The starting design is a 114-residue nanobody that sits against a C40 family peptidase from Eubacteriales, touching it mainly through the CDR2 loop. None of the binders here has been made or tested, so every structure and binding effect is a prediction.

Target sequence: MKKSERPRKKRPEKKQQSRREKRRKRMQGKKLPLTPEAEAPIIITNIPDLLHRKVQGERLRGRSVADYGLQFVGNPYVFGGTSLTNGTDCSGFVQGVYRHFGYSLPRSSSEQRSVGAEVSYSDAQPGDLICYAGHIGIYIGNGQIVHASSPATGIKVGTATYRTILSVRRVIQ

Starting nanobody: QVQLVESGGGLVQAGGSLRLSCAASGSTSNINGMGWYRQAPGKQRELVAAIYDLGYLRYADSVKGRFTLSRDNAKNTVYLQMNSLKPEDTAVYYCNVKKTGSYWGQGTQVTVSS

Backbone model:
Amino acid sequence: MKKSERPRKKRPEKKQQSRREKRRKRMQGKKLPLTPEAEAPIIITNIPDLLHRKVQGERLRGRSVADYGLQFVGNPYVFGGTSLTNGTDCSGFVQGVYRHFGYSLPRSSSEQRSVGAEVSYSDAQPGDLICYAGHIGIYIGNGQIVHASSPATGIKVGTATYRTILSVRRVIQ
Amino acid sequence: QVQLVESGGGLVQAGGSLRLSCAASGSTSNINGMGWYRQAPGKQRELVAAIYDLGYLRYADSVKGRFTLSRDNAKNTVYLQMNSLKPEDTAVYYCNVKKTGSYWGQGTQVTVSS
Repeated sequence: MKKSERPRKKRPEKKQQSRREKRRKRMQGKKLPLTPEAEAPIIITNIPDLLHRKVQGERLRGRSVADYGLQFVGNPYVFGGTSLTNGTDCSGFVQGVYRHFGYSLPRSSSEQRSVGAEVSYSDAQPGDLICYAGHIGIYIGNGQIVHASSPATGIKVGTATYRTILSVRRVIQ
Repeated sequence: QVQLVESGGGLVQAGGSLRLSCAASGSTSNINGMGWYRQAPGKQRELVAAIYDLGYLRYADSVKGRFTLSRDNAKNTVYLQMNSLKPEDTAVYYCNVKKTGSYWGQGTQVTVSS
């Protein structure tokens, strides 16, 4: 346990309750942004173009979550705290960051381990939650997380695989 | 405590270049991040570029491809190479060090004339 170990994925073989893939939510938060008039010389007539734009929008929002979390690097860790500036614990950090973007996540890291949709670590994208036993962080890309790490080290950047990964959760869909 | 010395600002024509530097001194062990923010009149301070633990780099979208942040670990100094400058880049640029809390430089004016 003392040396770094690669993550071991637990396989919860459940498909989440996400009633079927709400990703097929089609366009409700995102009307067909390509109204014909905005693209006078170009006609966008096929579904792959729309899907590509939805996926890009989700990636941009996930990156915004990661970037927001990075603003708090250097701030303190406080067990049971929920203040991004005056002290928070691991799950309070995740909760506070996501609240800024309008998402209401549960308070504890154990509850947060089942939010959103599960993805594999190899598919992790900025904004995804990297979940460990008793701990959690926000993926920022390149094998790295931002997290409220410990009372000694505060909010910081670290290696995503420094502990066994139990789940990777995508909140923004 | 961390003390920051900034240099390199000034007046430059659009399309030109400037290189900002920020040297940190004092209690510099365990720095979690270093970088640059900027604030134009009437606007909020915004991130320009930062480098974090393990070399993670972050740039504002508006400067990607034009600005390059680098760090000299031996000198605890970060440099911001600013190329292809535009009038919209005009602002006071602040060095920022994240350790326990944040430390800020005094700011250096960058003015890009059209």

Numbering runs sequentially along each chain, not by an antibody scheme. In CDR2, Y52 rests on the target's hydrophobic L70, V73 and V157, while L54 and Y56 lie against nearby strands. The binder's D53 and R58 form salt bridges with target K156 and D67, respectively. From CDR3, K98 and G101 reach the target loop carrying V73 and G74.

Q: What does Y56N do in CDR2?

A: Predicted binding is essentially unchanged. The tyrosine lies against target L70 and I140 and hydrogen-bonds to the I140 backbone, whereas asparagine touches and hydrogen-bonds to target Q144. The pose shifts, and binder R58 picks up a bond to the I140 backbone while losing its packing against target D67. These trades may cancel out. The start remains the working design.

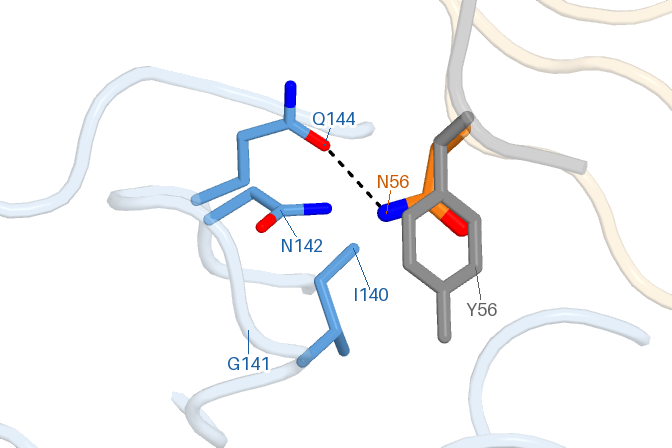
Y56N beside target I140, N142 and Q144, with the old side chain gray, the new one orange and target residues blue. Each close-up shows one of several predicted models, with close polar atoms joined by dashes; the description keeps to bonds found in a majority of the models.

Q: How does Y52M, also in CDR2, fare?

A: It brings a large predicted loss. Methionine is hydrophobic, but its flexible chain probably cannot replace a flat tyrosine against target L70, V73 and V157. The variant has no reliable pose from which to read new contacts, and Y52 stays.

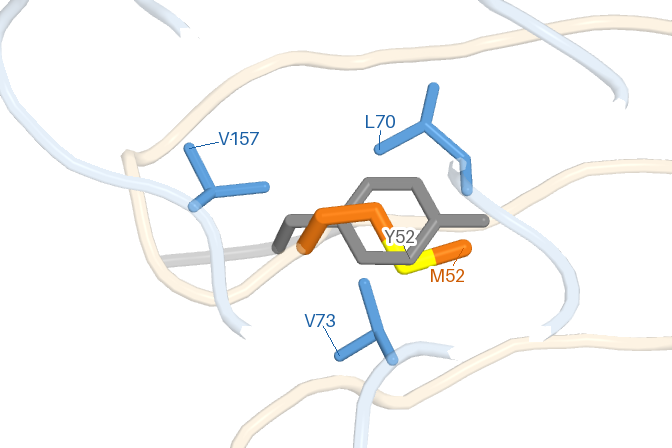
Y52M with target L70, V73 and V157.

Q: What happens when R58E reverses a charge in CDR2?

A: The predicted loss is large, so arginine is retained. It packs against target D67 and forms a salt bridge with it. Glutamate would put one negative charge near another, making repulsion a likely cause, though the variant's placement is uncertain.

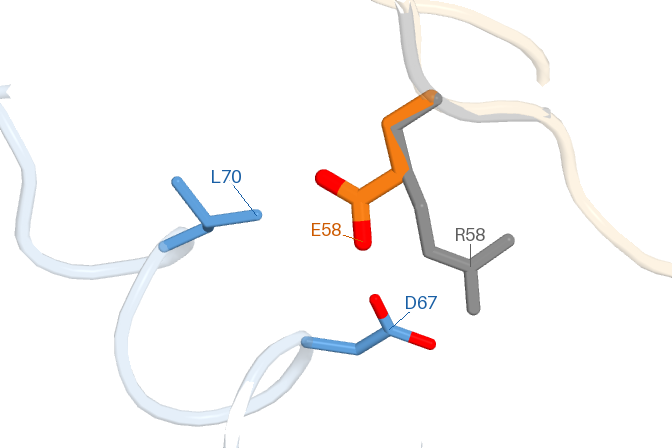
R58E with target D67 and L70.

Q: What about valine at position 52, Y52V?

A: This variant suffers a large predicted loss and is set aside. No dependable pose emerges, but valine is plausibly too short to span target L70, V73 and V157 as tyrosine does.

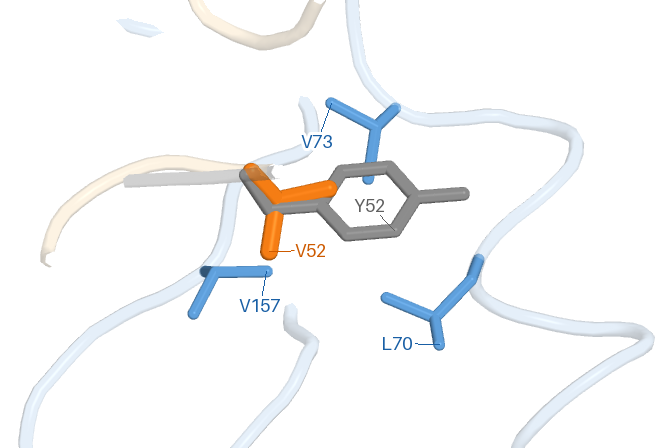
Y52V beside target L70, V73 and V157.

Q: Over in CDR3, what comes of K98R?

A: There is no appreciable predicted gain or loss. Lysine leans on target V73. In a shifted pose, arginine keeps that contact and adds a hydrogen bond to the backbone of target Q71. Either long, positive side chain seems to serve, and the working design keeps lysine.

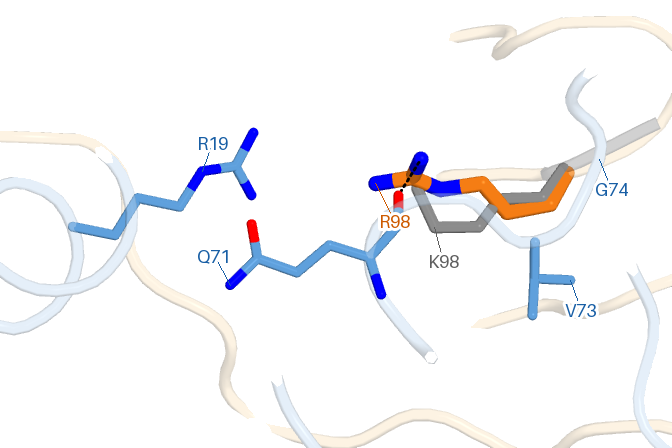
K98R with target R19, Q71, V73 and G74.

Q: And K98Y at the same position?

A: A large predicted loss rules it out. Tyrosine could in principle cover target V73 as lysine does, but the variant cannot be placed with confidence. The edit removes both charge and flexibility, and either could matter.

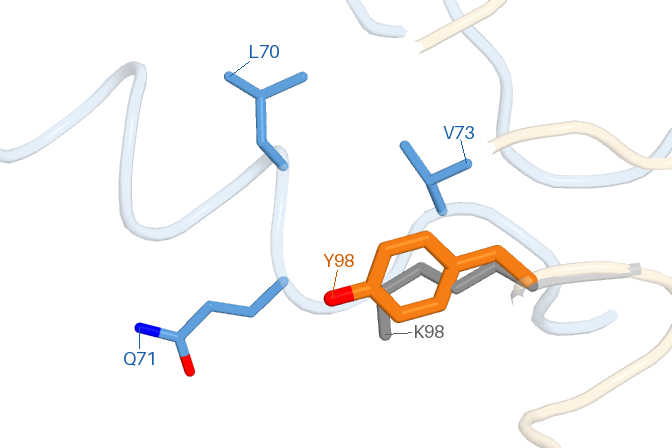
K98Y with target L70, Q71 and V73.

Q: How does the design respond to D53L in CDR2?

A: With a predicted loss, so D53 stays. Aspartate touches target V157 and pairs with the positive K156. Leucine cannot form that salt bridge, which is the likely cost, although its own contacts are unresolved.

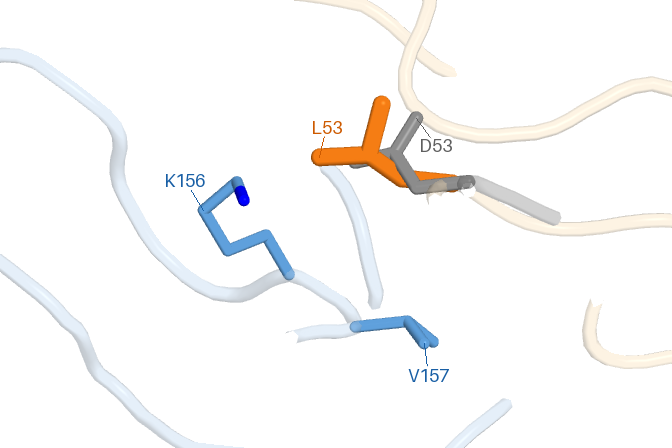
D53L beside target K156 and V157.

Q: What does lysine do at position 52, in Y52K?

A: It produces a large predicted loss and is dropped. The pose is uncertain, but replacing the ring on target L70, V73 and V157 would bring a charge onto a greasy patch, where shedding water is probably costly.

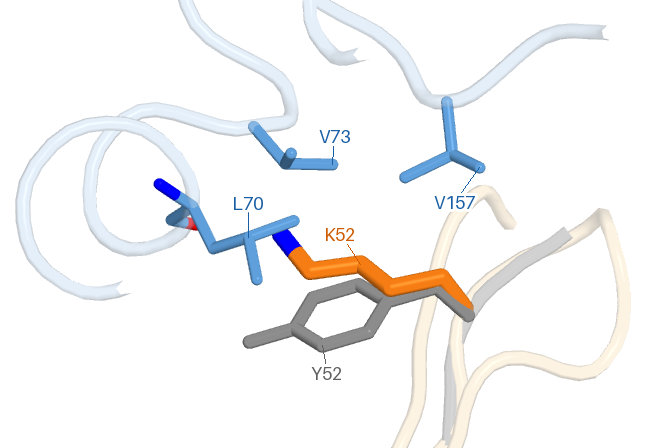
Y52K with target L70, V73 and V157.

Q: What follows from swapping isomers in CDR2, with L54I?

A: A predicted loss follows, and the working design is unchanged. Leucine fits against target Q144, G158 and T159, while the isoleucine variant finds no convincing pose. Isoleucine branches closer to the backbone, a shape that may sit poorly against these strands.

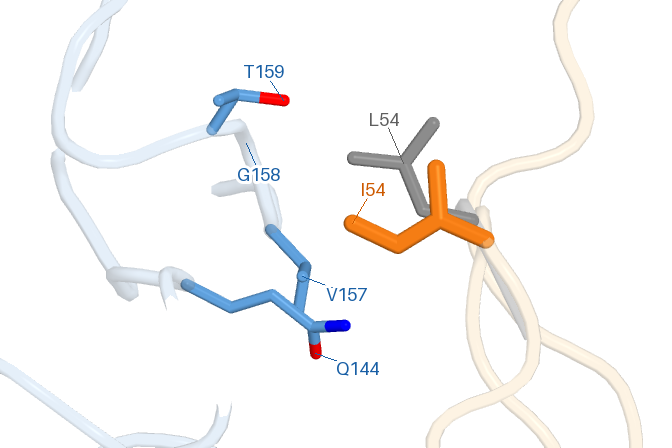
L54I with target Q144, V157, G158 and T159.

Q: What if G101L adds a side chain in CDR3?

A: The result is a predicted loss, so glycine remains. Its backbone hydrogen-bonds to that of target G74. Leucine may crowd this close approach or restrict the loop's shape, but there is no trustworthy pose to tell which.

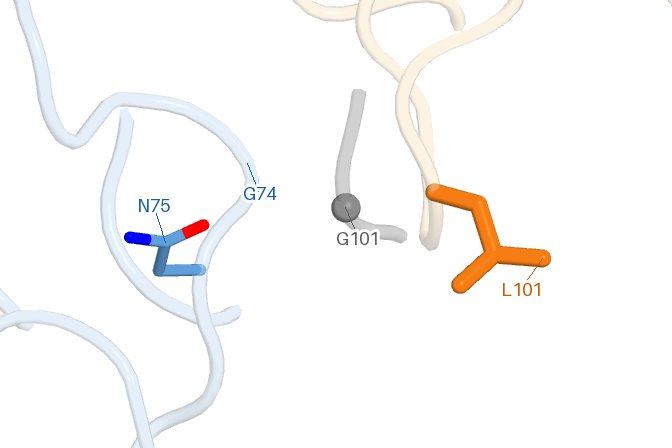
G101L beside target G74 and N75.

Q: Turning to CDR1, how does N32L fare?

A: It gives a predicted gain and joins the working design. Asparagine only grazes target V73, G74, T153, I155 and K156, whereas leucine settles against V73 and K156. A nonpolar side chain plausibly suits the valine and the hydrocarbon stem of the lysine. The pose shifts, and binder D53 gives up its packing against target V157.

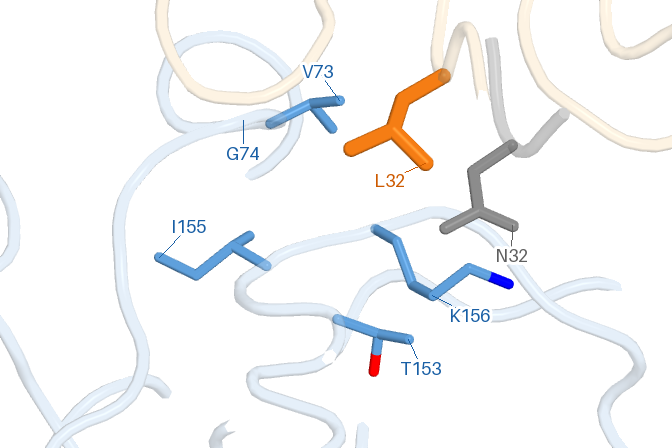
N32L with target V73, G74, T153, I155 and K156.

Q: With L32 in place, what does Y56W do?

A: It leads to a predicted loss and is not kept. Tyrosine here contacts target L70, I140 and Q144 and hydrogen-bonds to the I140 backbone. Tryptophan's contacts cannot be assigned reliably. Since the smaller asparagine is tolerated in the starting design, extra bulk or a differently placed hydrogen-bond donor may be the trouble.

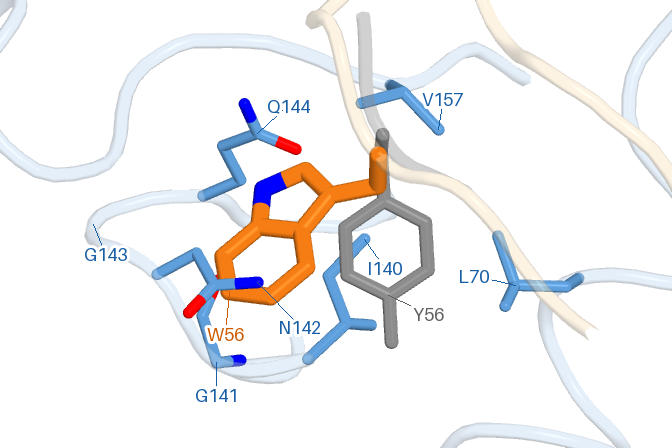
Y56W among target L70, I140, N142, Q144 and V157.

Q: How about tryptophan at position 52, Y52W?

A: The predicted loss is large, and tyrosine stays. With no clear pose for the variant, the reason is a guess: the double ring may not fit where tyrosine meets target L70, V73 and V157. Being aromatic does not appear sufficient.

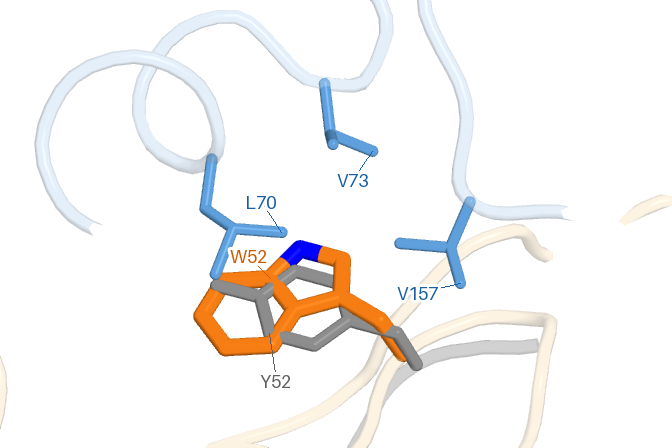
Y52W beside target L70, V73 and V157.

Q: What is the effect of removing a methyl group in CDR3, with T100S?

A: A predicted gain, and S100 is carried forward alongside L32. Threonine and serine both merely brush target G74, so the contacts do not explain the improvement.

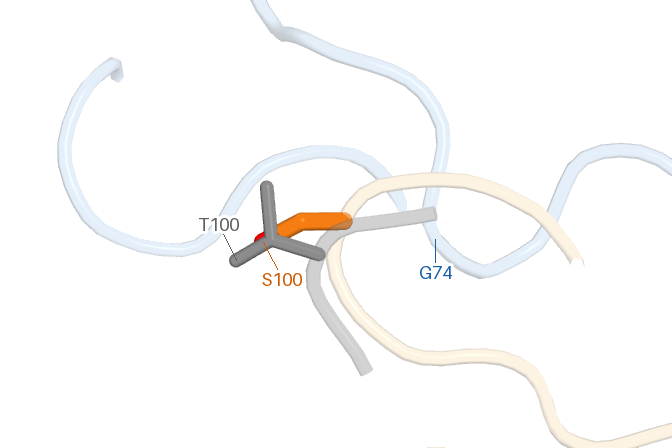
T100S beside target G74.

Q: What happens when L54F puts a ring at position 54?

A: The variant shows a large predicted gain and becomes the working design. Leucine contacts target Q144, G158 and T159, and its backbone hydrogen-bonds to Q144. Phenylalanine keeps the packing on Q144 and G158 and reaches V157, giving up T159 and the hydrogen bond. Because glycine has no side chain, the strand at G158 may offer a shelf that suits a flat ring better than branched leucine or isoleucine.

The pose also shifts. Binder Y56 trades packing on target L70 for N142, and binder R58 trades packing on target D67 for R63.

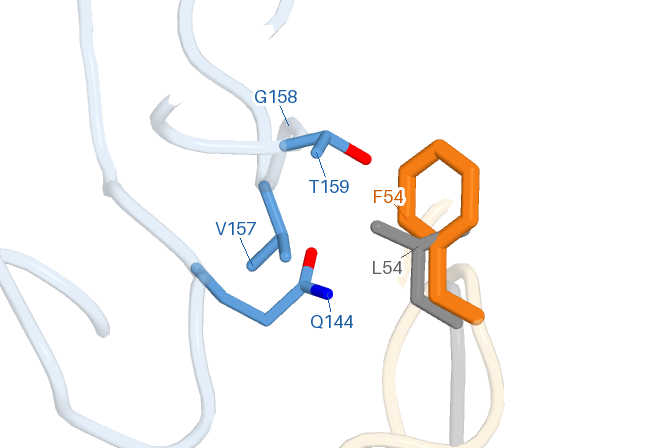
L54F with target Q144, V157, G158 and T159.

Q: What does removing a hydroxyl with Y52F do?

A: It causes a predicted loss, so Y52 is retained. Tyrosine covers target L70, V73 and V157, but the variant binds in a different modelled pose, with phenylalanine against the target helix at D67, L70 and Q71. The hydroxyl may help position the ring, although no hydrogen-bond partner for it is evident.

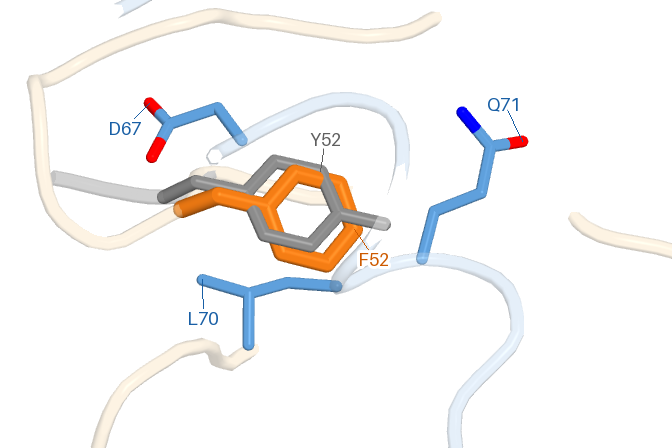
Y52F with target D67, L70 and Q71.

The best design overall combines N32L, L54F and T100S. It shows a large predicted gain over the start, and its interface is modelled with confidence.

Final nanobody: QVQLVESGGGLVQAGGSLRLSCAASGSTSNILGMGWYRQAPGKQRELVAAIYDFGYLRYADSVKGRFTLSRDNAKNTVYLQMNSLKPEDTAVYYCNVKKSGSYWGQGTQVTVSS

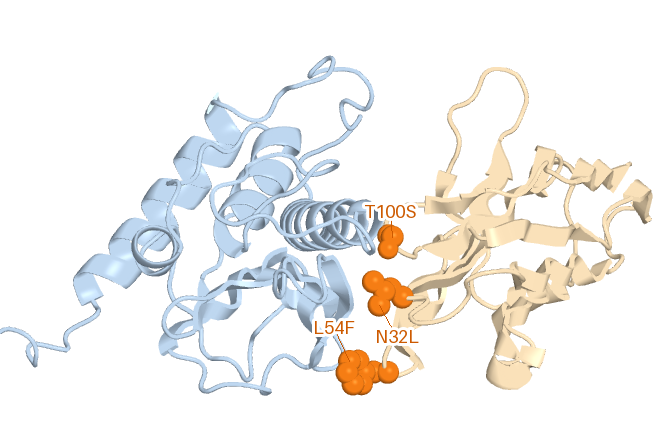
The final complex, with the target pale blue, the binder pale orange and the side chains changed by N32L, L54F and T100S as orange spheres.

For this target, the predictions favor an interface built around CDR2. They call for tyrosine at binder position 52, over target L70, V73 and V157, and a flat phenylalanine ring at 54, against target Q144, V157 and G158. They also favor an acid at 53 for target K156 and a positive side chain at 58 for target D67. That second salt bridge persists in the final model, even with the target's like-charged R63 close by. Binder Y56 ends up hydrogen-bonding to target R63 and the I140 backbone, though asparagine does about as well in the starting design.

Around this core, the predictions favor a nonpolar leucine at binder position 32 and a long, positive side chain at 98, both against target V73. In the final model, K98 also hydrogen-bonds to the backbone of target Q71. Small residues suit 100 and 101, where serine and glycine both end up bonding backbone to backbone with target G74.

The edits to avoid, by these predictions, are replacing Y52 even with another aromatic, removing the charge at 53 or reversing it at 58, and placing isoleucine at 54, tryptophan at 56, tyrosine at 98 or leucine at 101.